# Fitting a nanobody to a helical patch on KmtR

An alanine-rich helical surface gives a binder little to grip: methyl groups and exposed backbone reward only a close fit, while the charged side chains around them need either partners or water. That was the problem at this site on the HTH-type transcriptional regulator KmtR. All structures and binding effects here were computed, and would need experiments to confirm them.

Target sequence: MSTPYEGRIPATPERLAAAAGTFDLLSVPGRLHLVWLLAGGESDVTTLSERTGASIPATSQQLAKLRAAGVVSSRREGRRQLYRVDDPHIVTLVQAMFEHIAADGTIALDPDERRPPRRPRFQSAG

Starting nanobody (VHH): QVQLQESGGGLVQPGGSLRLSCAASGSLSSDRAMGWYRQVPGKERELVATIFDDGRTYFADSARGRFTISRGNAKNTVYLQMNNLKPEDTAVYYCWSKDLSVDAEDTWGQGTQVTVSS

Numbering runs sequentially along each chain, without an antibody scheme. Each variant was built on the best design so far, called the template.

## The contacts around target A68 and R67

The first variant combined T50M and W96Y. Binder T50, in CDR2, touched target A68 and hydrogen-bonded to its backbone, while W96 in CDR3 lay against the same alanine. Engineered into the template, the pair was predicted to loosen binding greatly. No reliable bound arrangement emerged. Methionine lacks threonine's hydroxyl and tyrosine covers less surface than tryptophan, so either could have been responsible.

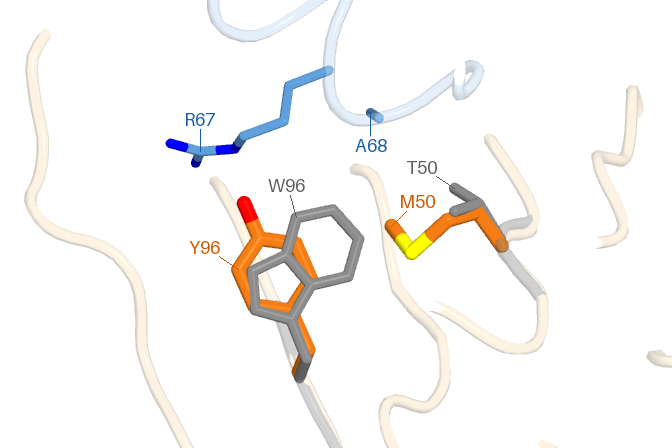
T50M and W96Y overlaid on the template's pose near target R67 and A68, with old side chains gray, new ones orange and target residues blue. Throughout, dashed lines are the polar contacts of just the one model drawn; some don't hold up in repeat predictions, and the text doesn't count them.

Next came R56L, V102S and D106N. Binder R56 touched target G21 and formed a salt bridge with D24. In CDR3, V102 grazed target Q61, and D106 paired with target R67. In the calculations, these replacements appeared to compromise binding severely, and the nanobody could not be placed with confidence. Asparagine keeps roughly the shape of aspartate without its charge, so a weakened link to target R67 was one plausible cause.

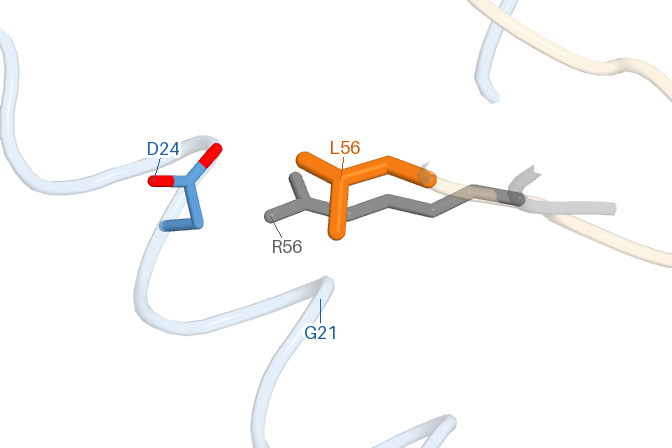
R56L beside target G21 and D24.

## CDR2 and the helix carrying target G21

Another variant paired Y58F with D106E. Binder Y58 rested on target A69 and G70, and D106 held the salt bridge to target R67. The predicted call was reduced binding. There was no dependable geometry to inspect. Glutamate retains the charge but adds a methylene, which might have misaligned the bridge, though this variant could not separate that from the loss of the tyrosine hydroxyl.

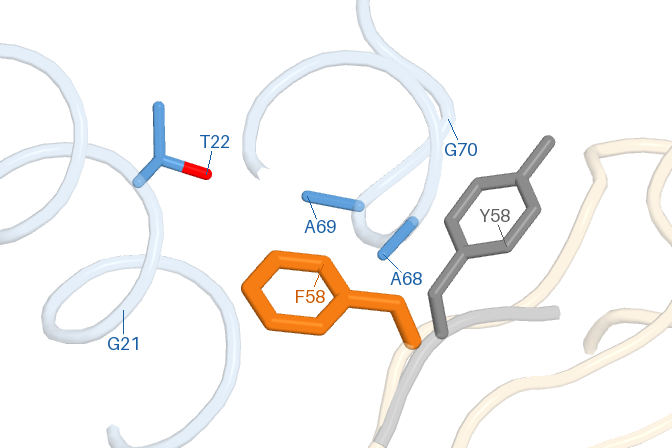
Y58F with target G21, T22, A68, A69 and G70.

Y58F was then combined with R56I, altering both the ring on target A69 and G70 and the arginine that reached target G21 and D24. This variant looked like a better binder than the template in the prediction, and both replacements were carried forward.

Binder I56 lay against target D24, and F58 contacted target G21, T22, L25 and A69. Elsewhere, binder F52 gained contact with target K65, binder K98 eased off target A64, and binder D54 came close to the like-charged target D24. Broader nonpolar packing apparently outweighed the lost salt bridge, which is plausible because exposed ion pairs compete with water. The previous setback probably came from D106E, unless F58 needed isoleucine beside it.

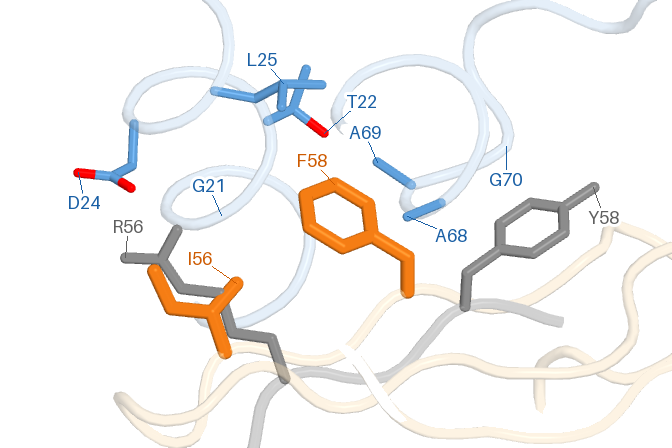
Y58F and R56I among target G21, T22, D24, L25 and A69.

## The helix face from target S60 to A69

L100M and D106S both altered CDR3, where L100 covered target A64 and K65 and D106 paired with target R67. Probably, by the computed result, they left the binder holding the target far less tightly. The complex had no trustworthy structure. Serine cannot form the salt bridge, and flexible methionine may also have fitted less snugly than leucine.

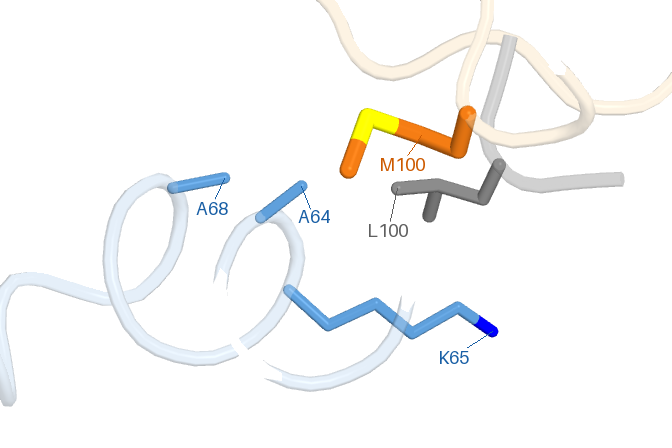
L100M near target A64, K65 and A68.

A33N, F52L and D103Q spanned all three CDRs. In this template, binder A33 only brushed target A68 and binder D103 only brushed target S60, whereas binder F52 spread across target K65, A68 and A69. The computed verdict: likely a much poorer binder than the template. Its position on the target was unresolved. Losing the broad aromatic face was a natural suspect, although the other replacements could have contributed.

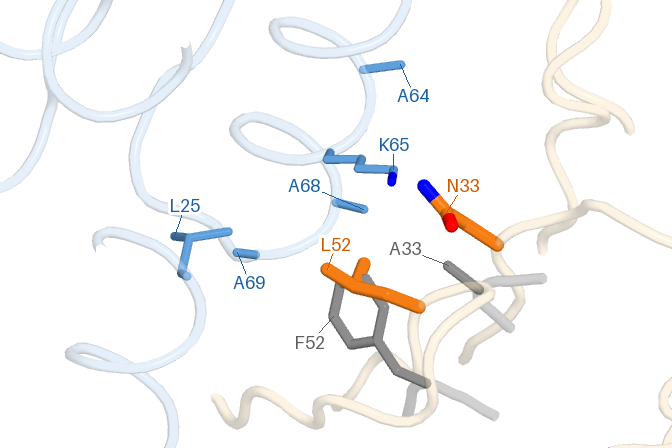
F52L and A33N with target L25, A64, K65, A68 and A69.

I56S and L100E replaced the binder isoleucine against target D24 and the leucine over target A64 and K65. Built into the template, they loosened predicted binding sharply. No convincing complex was found. Although glutamate could in principle pair with target K65, both replacements removed nonpolar surface, and burying a carboxylate against alanine would probably be costly.

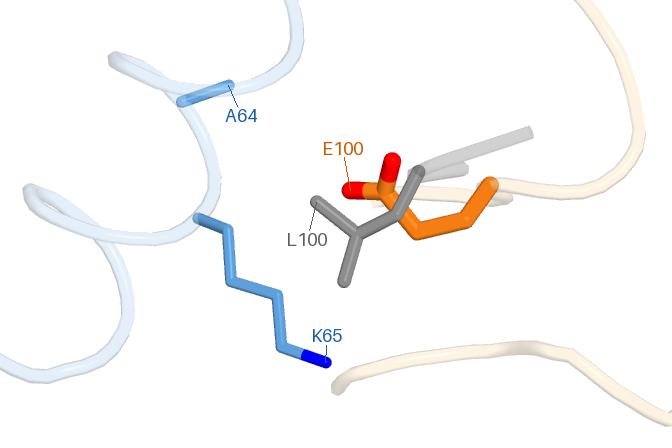
L100E superimposed on the template's pose beside target A64 and K65.

K98L and A104L changed two CDR3 positions. Binder K98 made only glancing contact with target A64, and A104 had no consistent partner. The modelled pair appeared to boost binding greatly, and the variant became the template.

Binder L98 now sat against target A64, while L104 reached target S60 and Q61. Leucine likely suited the alanine methyl better than a charged lysine did, and the larger side chain at 104 could cover additional helix surface. Their separate shares of the gain were unknown.

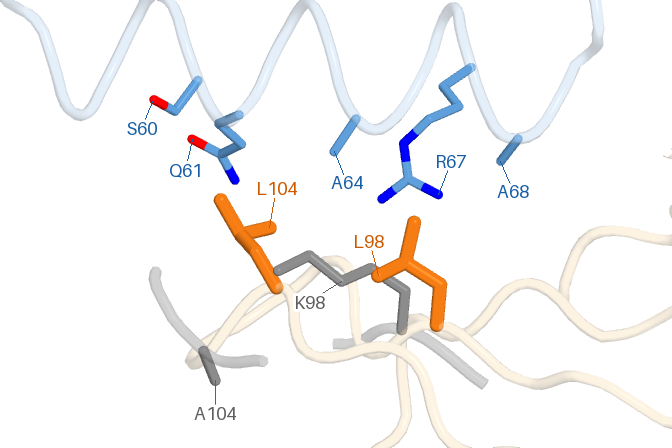
K98L and A104L along target S60, Q61, A64, R67 and A68.

The next variant carried L28I and L98I. Binder L28, in CDR1, had no lasting contact with the target, and L98 lay on target A64. The prediction was essentially no change in binding, so the template was kept. I28 remained unengaged, and I98 only skimmed target A64, R67 and A68. That lighter contact had no evident cost, suggesting that position 98 tolerated either aliphatic shape.

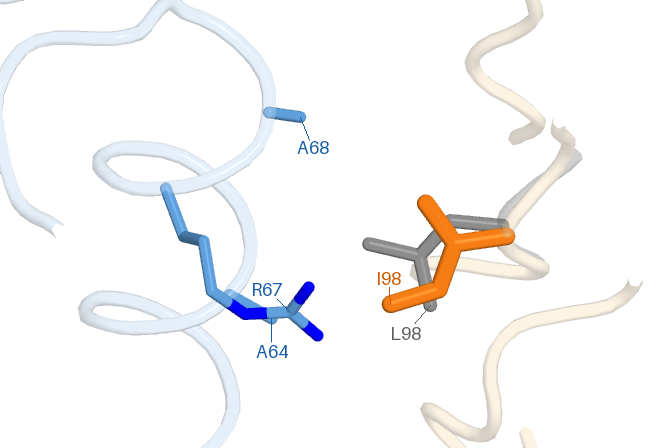
L98I beside target A64, R67 and A68.

F52L was also tried with D106Y, replacing the binder's ring over target K65, A68 and A69 and its partner for target R67. In the model, this looked like a far worse binder than the template.

L52 made only faint contact with target L25, K65 and A68, as did Y106 with target R67 and A68. Other contacts shifted too: binder D53 paired with target K65, binder R64 met target A18, and the backbone of binder L104 hydrogen-bonded to target R67. Meanwhile target Q61 lost its packing with binder L104 and its hydrogen bond to the backbone of binder L100. The nanobody seemed to have slipped into a poorer fit without the ring and the salt bridge.

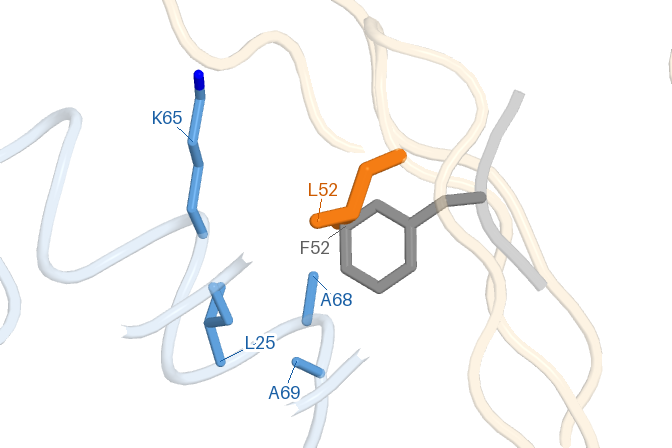
F52L with target L25, K65, A68 and A69.

L100F and L104F enlarged two CDR3 leucines. Binder L100 covered target A64 and K65 while its backbone bonded to target Q61, and binder L104 rested on target S60 and Q61. The pair probably left binding about as tight as before, according to the prediction, and was not adopted.

Both rings kept the old contacts, with F100 adding target A68 and F104 adding target A64. Binder D31 also formed a salt bridge with target K65. The contacts did not explain why these additions brought no gain.

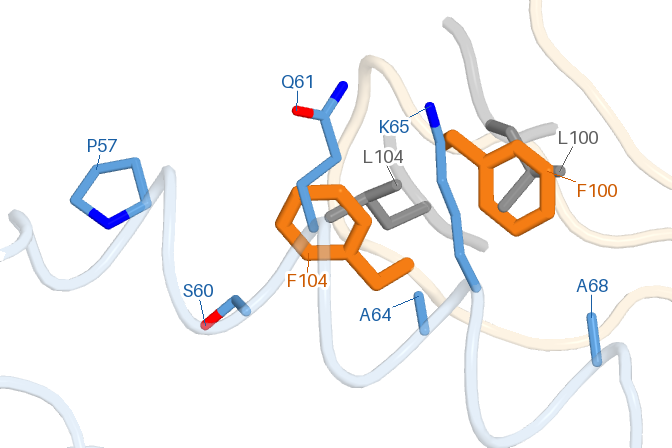
L100F and L104F against target P57, S60, Q61, A64, K65 and A68.

## The CDR2 rings and their neighbours

F52R and F58L replaced two binder phenylalanines, the first lying on target K65, A68 and A69 and the second on target G21, T22, L25 and A69. The prediction for this pair: likely a much poorer binder than the template. No binding mode could be assigned reliably. Arginine would have brought positive charge near target K65, and leucine may have been too small to span the two helices.

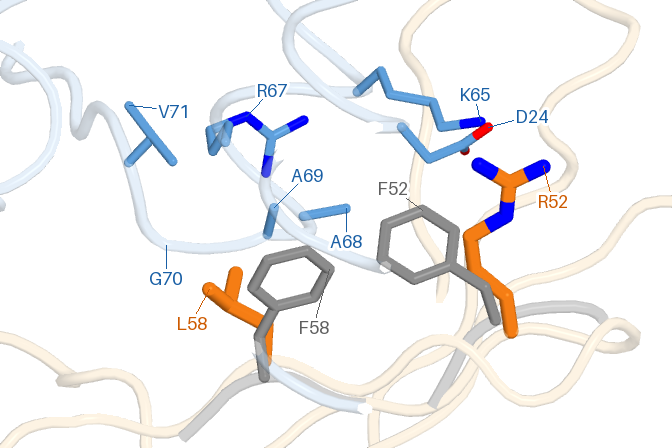
F58L and F52R laid onto the template's pose near target D24, K65, A68, A69 and G70.

A33K, F52L and I56L came together. Binder A33 sat at the fringe of target A68, binder F52 covered target K65, A68 and A69, and binder I56 touched target D24. Introduced into the template, they were expected to weaken binding substantially. The docking was uncertain. Every variant containing F52L had fared badly, which pointed to a need for the ring, although that replacement was never tested alone. Lysine at 33 may also have crowded the interface.

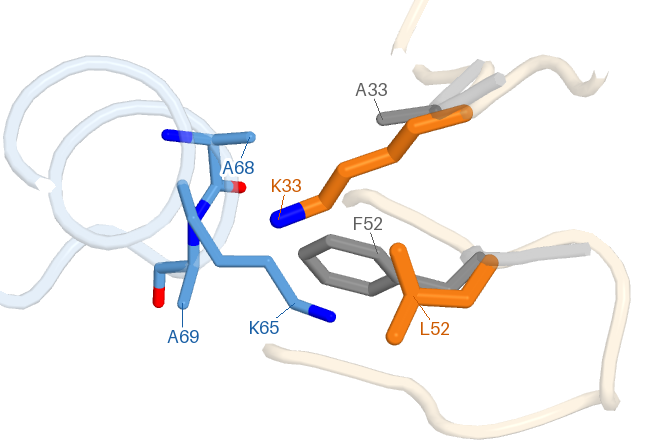
F52L and A33K overlaid on the template's pose by target K65, A68 and A69.

## The loops around target K65

F52K was combined with L100Y and L104F. Binder F52 and L100 shared target K65 and covered the nearby alanines, while binder L104 lay on target S60 and Q61. As computed, the combination appeared to damage binding badly, and it yielded no credible placement. Since L104F had been tolerated alongside L100F, suspicion fell on placing a lysine near target K65, or on the added hydroxyl of Y100.

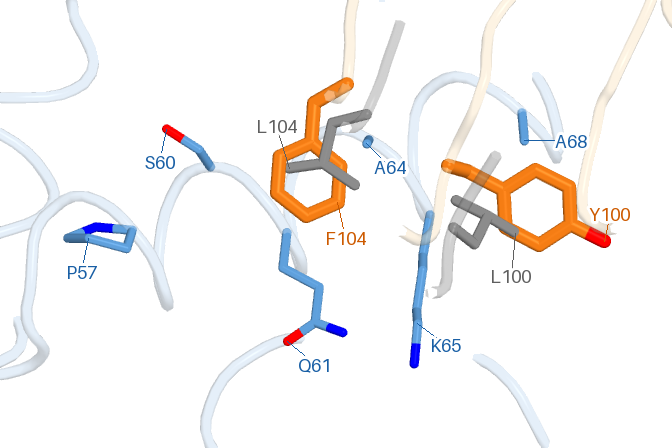
L104F and L100Y with target P57, S60, Q61, A64, K65 and A68.

L28I and R32N in CDR1 accompanied L100F in CDR3. Neither L28 nor R32 touched the target consistently, while L100 covered target A64 and K65 and made a backbone hydrogen bond to target Q61. The predicted call was enhanced binding, and all three replacements were kept.

F100 preserved those contacts and added target A68, binder D31 again paired with target K65, and I28 and N32 found no steady partners. The same gains had appeared in the neutral L100F and L104F variant, so they did not fully explain the improvement. Removing R32 may have eased repulsion from target K65 and R67, or F104 may have offset a benefit earlier.

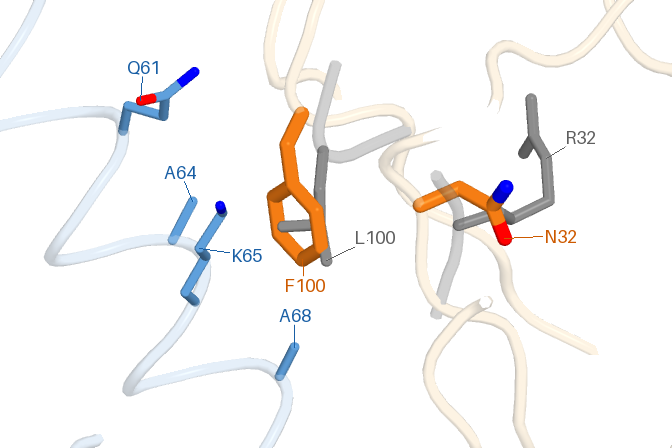
L100F and R32N near target Q61, A64, K65 and A68.

## The whole interface

The best design carried L28I, R32N, R56I, Y58F, K98L, L100F and A104L. It was predicted to bind far better than the starting nanobody, with a confidently modelled interface.

Final sequence: QVQLQESGGGLVQPGGSLRLSCAASGSISSDNAMGWYRQVPGKERELVATIFDDGITFFADSARGRFTISRGNAKNTVYLQMNNLKPEDTAVYYCWSLDFSVDLEDTWGQGTQVTVSS

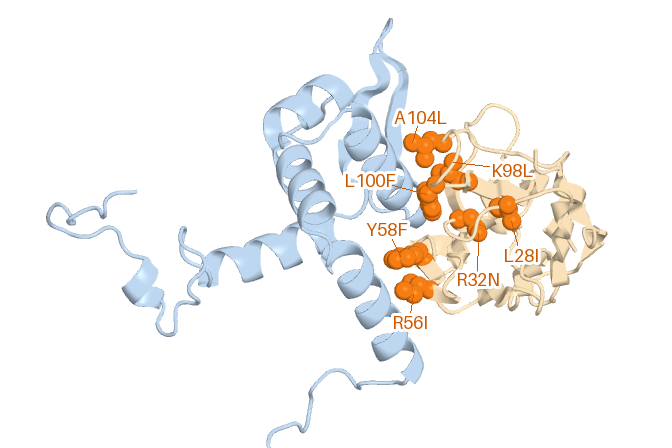
The final complex, with the target pale blue, the binder pale orange and side chains that differ from the start as orange spheres.

The predictions favored broad nonpolar coverage of the target's small helical residues. In CDR2, that meant F52 over target A68 and A69, F58 spanning target G21, L25 and A69, and I56 against target G21 and D24. In CDR3, it meant leucine or isoleucine at 98 by target A64, phenylalanine or leucine at 100 over target A64 and K65, and a sizeable hydrophobe such as leucine at 104 on target S60 and Q61.

The favored designs also kept binder T50 and W96 on target A68 and binder D106 paired with target R67. The best one had a backbone hydrogen bond from F100 to target Q61 and a salt bridge from D31 to target K65, but needed no salt bridge to target D24.

The predictions argued against replacing binder D106, even with glutamate, against leucine or a positive charge at 52, and against making 56 and 100 polar together. Because every variant combined replacements, these preferences for individual positions remain inferences.